Editing a nanobody against a polyketide cyclase/dehydrase from Halobacteria

Target sequence: MSDRSEGPSGPLDVPTLEVLARRGSSHPLVAAWAFRPDSISPRVLELELDRTQYPGTVASVRVDVRWFTGGDYTVHYLESRETGAWQCRWDRHPKPDAPREHFHPPPDAAPTVEPSPLDGTHHLEVLFGALEWIGERVAELHDA

Starting nanobody, numbered sequentially along the chain: EVQLVESGGGLVQAGGSLRLSCVASGIGATIKVMAWYRQPPGNERDWVATIFERFAKYADSVKGRFTVSRDNAKNTLYLQMNSLEPEDTATYYCWDVLRDIWGQGTLVTVSS

A model of the two together, with the target as the first chain:
Amino acid sequence: MSDRSEGPSGPLDVPTLEVLARRGSSHPLVAAWAFRPDSISPRVLELELDRTQYPGTVASVRVDVRWFTGGDYTVHYLESRETGAWQCRWDRHPKPDAPREHFHPPPDAAPTVEPSPLDGTHHLEVLFGALEWIGERVAELHDA
Amino acid sequence: EVQLVESGGGLVQAGGSLRLSCVASGIGATIKVMAWYRQPPGNERDWVATIFERFAKYADSVKGRFTVSRDNAKNTLYLQMNSLEPEDTATYYCWDVLRDIWGQGTLVTVSS
């Protein structure tokens, strides 16, 4: 593992995060949203997902989104369970020895990345693509 | 080129029902994440419902009265609207979220 994060380029793109909050909250999996630490100085858009759509017991499920004016982003999916976390992350930012768009696979958002499964660069395409992937995860959980 | 065409709008009395359709056509017209929006006269477009696979979500103002569904064989999105109220009067649009494509809309007028 070598996660020498270069970090996304440019400042946080708050107007894009506001669009993602409004449009993303219409997605069936999304129960609520909030900016962290607050709406005045936001650093992260949190999308709380609807736990009732998951089988079994889960303490929380959420997607954390960061979006930057250069088009870089992090989309982090986390299931918090009694037995620990199950998580993955879709990134677009410079990373040594990896494509700019890359995926930290589950269950622990592994530092060894894969090519991103998401298609498209528009912020709605990225968010809704991640939510589609999560929907398939939910379906697989029901079939297990 | 994918096109969306809404239909099924019209004039209906309060308490009545309508079923709207949105047909997707063209090369690669498989629908995935689809939404209904509505634009009341003189107002902005408001979200109504979204469907993805077996998941659906509704605006609070329509919960229990409207049902979104789809027929994948026909590439068609439906909105069943029951217990209609005058406040439901609007032009209704479907939206293909991933392609960012809107239909031209179908007018629903609910009279008291």

Every structure and outcome here comes from a prediction, and no binding was measured.

Step 1. Q: Is K57L + L98E predicted to impair binding relative to the reference, meaning the best design so far? A: Yes, severely. In the reference, the binder's Lys57 (CDR2) hydrogen-bonds to the target backbone at Ser25 and Val30, and its Leu98 (CDR3) rests against target Phe128. The variant has no reliable pose. Leucine cannot make lysine's side-chain hydrogen bonds, but either edit could be responsible.

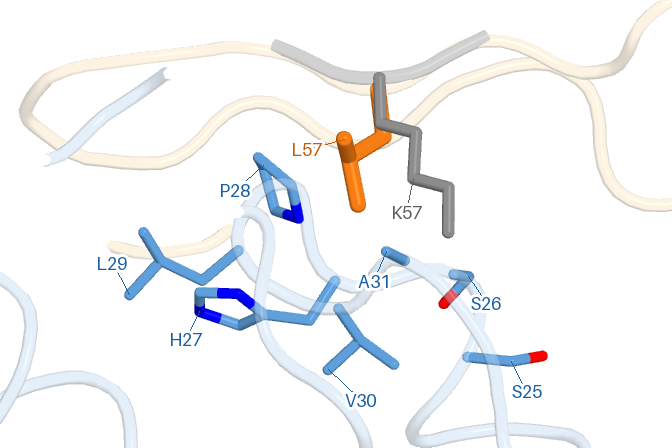
K57L overlaid on the reference pose near target Ser25, Pro28 and Val30, with the old side chain gray, the new one orange and the target blue. These views use one predicted model apiece and draw its polar contacts as dashes; a bond that most other predictions lack is treated as absent in the text.

Step 2. Q: Imagine the reference with F55M + V97L. How would its predicted affinity compare? A: It is roughly unchanged, so the reference stays. The binder's Met55 (CDR2) keeps phenylalanine's contacts with target Pro28, Leu29 and Gln53 but loses Val138. In CDR3, Leu97 meets target Phe128 as valine did. These hydrophobic replacements apparently do much the same job.

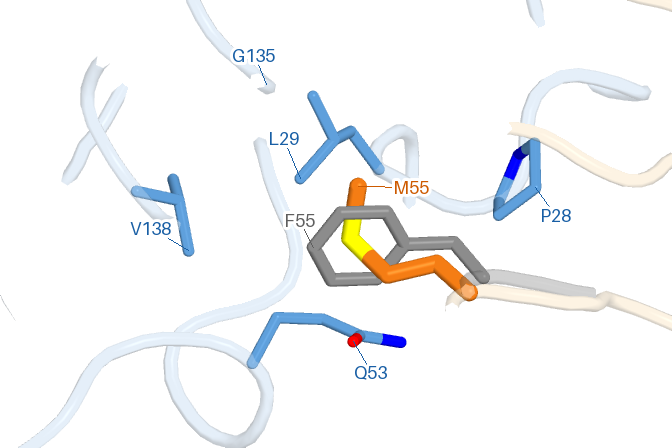
F55M beside target Pro28, Leu29, Gln53 and Val138.

Step 3. Q: Is K32V + F52L a stronger or weaker binder in the model? A: Much weaker. The binder's Lys32 (CDR1) forms a salt bridge with target Glu132, while Phe52 (CDR2) lies against target His27, Glu132 and Gly135. With both the charge and the ring removed, no dependable complex emerges, and the two losses cannot be separated.

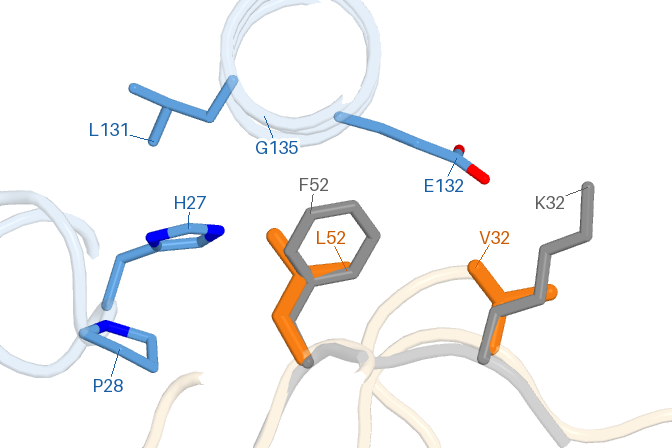
K32V + F52L overlaid on the reference pose near target His27, Glu132 and Gly135.

Step 4. Q: Does F52H + R54F strengthen the predicted hold on the target? A: No, it stays about level, and neither edit is kept. The binder's His52 still touches target His27 and Glu132, trades Gly135 for Pro28, and hydrogen-bonds to His27. Nearby in CDR2, Phe54 loses arginine's contact with target Ala139. A small polar ring seems a workable substitute at 52.

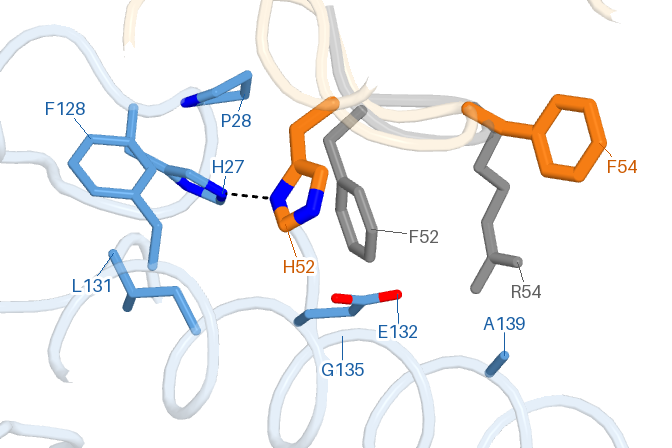
F52H + R54F near target His27, Pro28, Glu132 and Ala139.

Step 5. Q: Is F52L + F55I expected to impair binding? A: Yes, greatly. The binder's two CDR2 phenylalanines cover the target loop from His27 to Leu29 and the helix beside it. With branched aliphatic replacements, the model cannot place the binder reliably. Leu52 also appears in step 3, suggesting that hydrophobicity alone is insufficient there.

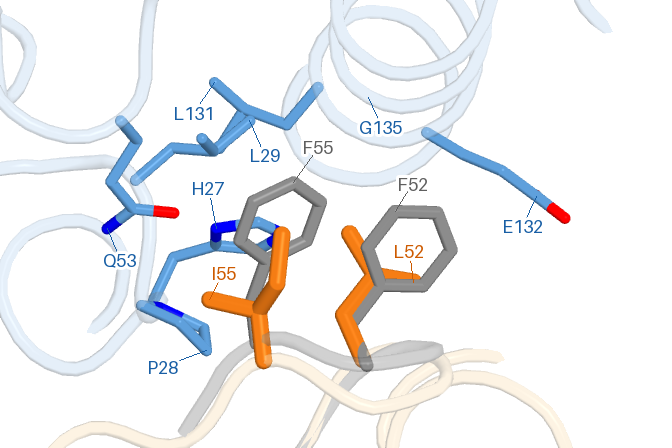
F52L + F55I overlaid on the reference pose near target His27, Pro28 and Leu29.

Step 6. Q: Imagine a binder differing from the reference only by I31L. How would its modelled affinity compare? A: It is comparable, so the reference stands. Neither side chain at this CDR1 position makes lasting contact with the target, although the binder's Phe55 picks up target Gly135.

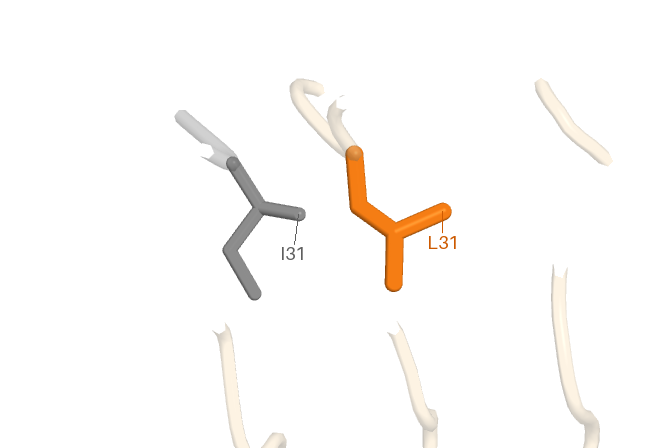
I31L, with no target residue close enough to draw.

Step 7. Q: Is I31L + L98E predicted to be a stronger or weaker binder? A: Stronger, and it becomes the reference. The binder's Leu31 still has no steady target contact, and Glu98 lies against target Phe128 as leucine did. Since I31L alone is neutral, L98E probably supplies the gain, which also casts suspicion on K57L in step 1. Nearby target Arg23 may favor a negative charge, though no salt bridge is seen.

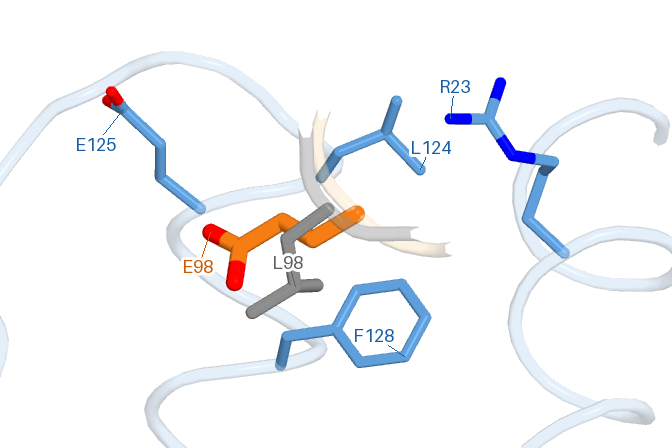
L98E near target Arg23 and Phe128, with the old binder overlaid on the new pose.

Step 8. Q: Does A56P + V97E strengthen modelled binding? A: No, it weakens it sharply. The binder's Ala56 (CDR2) only grazes target Pro28, while Val97 sits against target Ser26 and Phe128 and hydrogen-bonds through its backbone to Arg23. The variant finds no convincing pose. Burying a charge at 97 could be costly, and proline could distort CDR2.

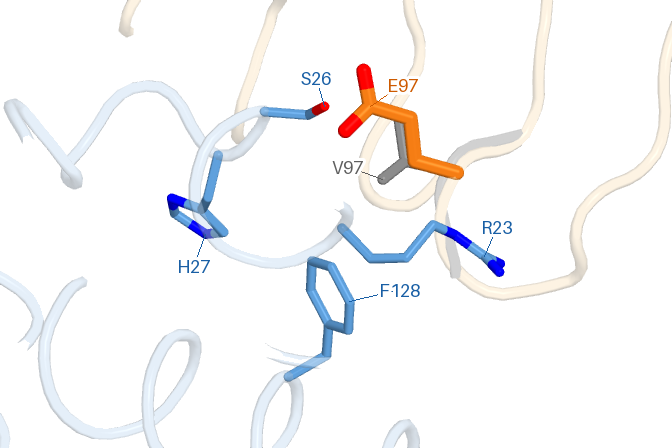
V97E overlaid on the reference pose near target Arg23, Ser26 and Phe128.

Step 9. Q: Does F52L + F55G impair predicted binding? A: Yes, badly, leaving no trustworthy pose. The binder loses the ring at 52 that meets target His27, Pro28 and Glu132, and the whole side chain at 55 that reaches Leu29 and Val138. Leu52 is again a suspect, so glycine's own cost is unknown.

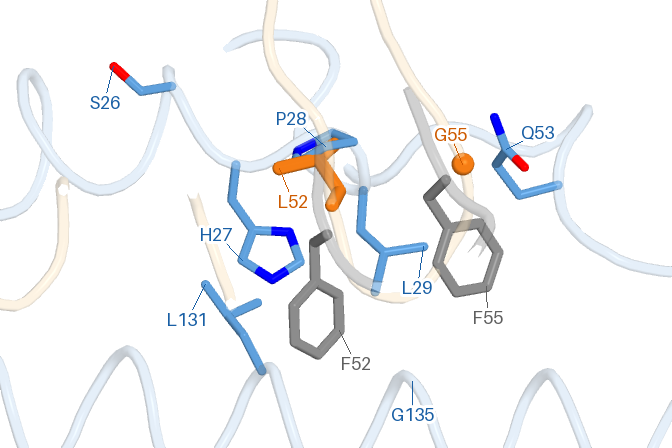
F52L + F55G overlaid on the reference pose near target His27, Pro28 and Leu29.

Step 10. Q: Imagine the reference with F52Y + F55W. How would its expected affinity compare? A: It is lower. The binder's Tyr52 hydrogen-bonds to the backbone of target Glu132 but leaves His27 and Pro28. Trp55 keeps phenylalanine's contacts and adds a hydrogen bond to target Gln53. Meanwhile, binder Lys57 and Val97 lose hydrogen bonds to target His27 and Arg23, respectively. The larger rings may shift the binder enough to outweigh their new bonds.

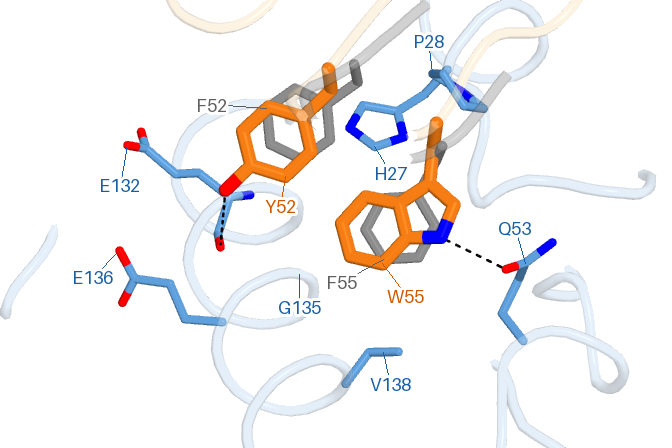
F52Y + F55W near target His27, Pro28, Gln53 and Glu132.

Step 11. Q: Does the model make A56I + K57L a stronger or weaker binder? A: Far weaker, with no settled pose. The binder's Lys57 hydrogen-bonds to the target backbone at Ser25, His27 and Val30. As in step 1, leucine leaves those groups without that partner, although extra bulk at 56 beside target Pro28 may also matter.

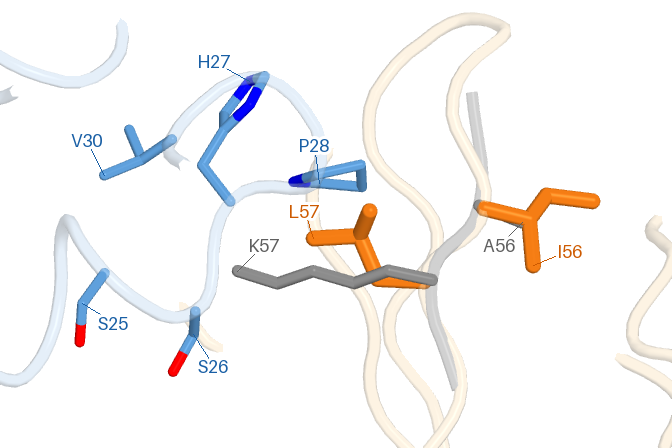
A56I + K57L overlaid on the reference pose near target Ser25, Pro28 and Val30.

Step 12. Q: Is R54Q + R99I predicted to strengthen binding? A: No, binding becomes much weaker and the pose uncertain. The binder's Arg54 only brushes target Ala139, and Arg99 (CDR3) has no lasting target contact. Two positive charges disappear, but the contacts do not explain so large a drop.

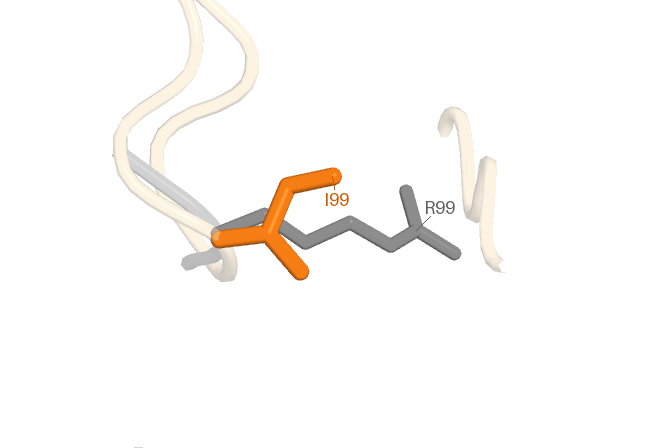
R99I overlaid on the reference pose, with no target residue close enough to draw.

Step 13. Q: Does T50A + I51Y impair binding in the model? A: No, it improves binding, and both CDR2 edits are carried forward. The binder's Ala50 gives up threonine's hydrogen bond to the backbone of target Ser26 but still touches Pro28. Tyr51, like isoleucine, only skims Pro28, while binder Arg54 settles against target Ala139. CDR2 may be seated better, but neither edit can be credited alone.

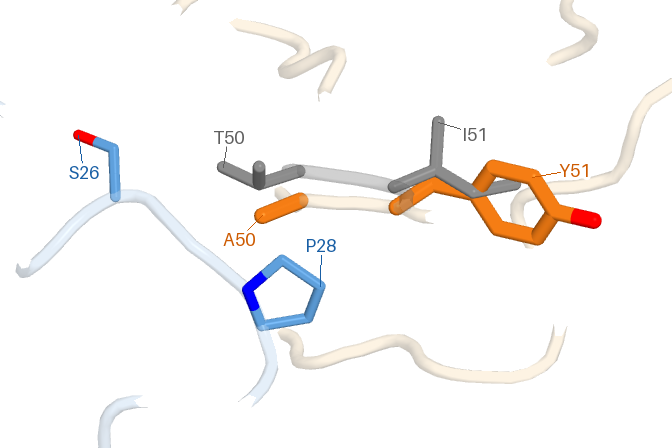
T50A + I51Y beside target Ser26 and Pro28.

Step 14. Q: Imagine the reference with only E53R. How would its computed affinity compare? A: It is about the same, and the edit is not kept. The binder's Glu53 (CDR2) sits close to the like-charged target Glu132, whereas arginine forms salt bridges with Glu132 and Glu136. However, binder Phe55 loses target Pro28 and Gly135, and Lys57 loses its hydrogen bond to target His27, which may cancel the benefit.

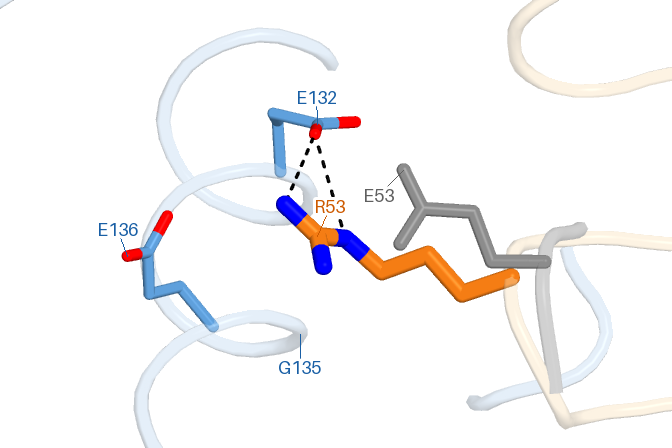
E53R beside target Glu132, Gly135 and Glu136.

Step 15. Q: Is K57Y expected to be a stronger or weaker binder? A: Stronger, and it becomes the reference. The binder's Tyr57 gives up lysine's hydrogen bonds to the target backbone, keeps contact with Pro28, and both packs against and hydrogen-bonds to target Gln53. Binder Phe55 leaves this patch, while Val33 and Phe52 gain target Pro28 and Leu29, respectively. Lysine is therefore replaceable, perhaps because tyrosine, unlike leucine, combines packing with a polar tip.

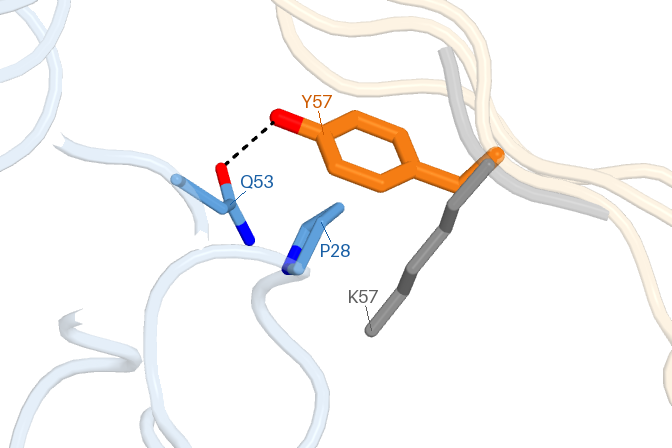
K57Y beside target Pro28 and Gln53, with the old binder overlaid on the new pose.

Step 16. Q: Does K32R + F52T strengthen the predicted hold? A: No, it weakens it greatly, and no credible pose remains. Arginine preserves the charge that binder Lys32 offers target Glu132, but threonine is much smaller than the Phe52 ring spanning target His27, Leu29, Glu132 and Gly135. Losing the ring is the likelier cause, though neither edit is tested alone.

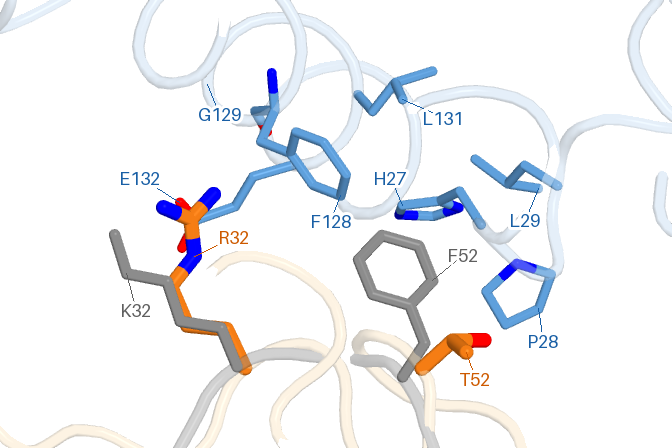
K32R + F52T overlaid on the reference pose near target His27, Leu29 and Glu132.

The best design overall comes from step 15 and carries I31L + T50A + I51Y + K57Y + L98E. It has a confidently modelled interface and is predicted to bind far better than the start.

Final sequence: EVQLVESGGGLVQAGGSLRLSCVASGIGATLKVMAWYRQPPGNERDWVAAYFERFAYYADSVKGRFTVSRDNAKNTLYLQMNSLEPEDTATYYCWDVERDIWGQGTLVTVSS

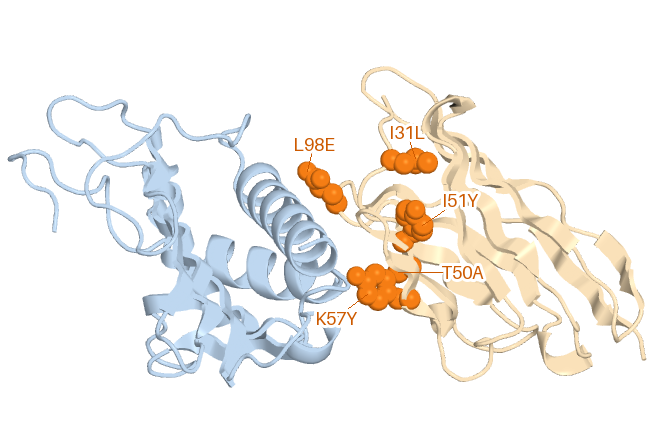
The final complex, with the target pale blue, the binder pale orange and the side chains changed from the start as orange spheres.

What does this target want from a binder? The predictions favor covering its His27 to Leu29 loop and the neighboring helix from Phe128 to Asp143. Binder position 52 bridges the two and appears to need a modest ring, phenylalanine or possibly histidine. Position 57 does best with tyrosine reaching target Pro28 and Gln53, and position 55 accepts phenylalanine or methionine. Against target Phe128, the model favors a hydrophobic side chain at binder 97 and glutamate at 98. In the final complex, binder Lys32 and Arg54 pair with target Glu132 and Asp143, though neither is shown to be essential.

The predictions argue against leucine or threonine at binder 52, leucine at 57, enlarging both rings at 52 and 55, and combining Pro56 with Glu97, with the caution that all these come from paired edits. Extra salt bridges or hydrogen bonds are not enough by themselves, and seem to bring no predicted gain when they disturb the binder's contacts with the target loop.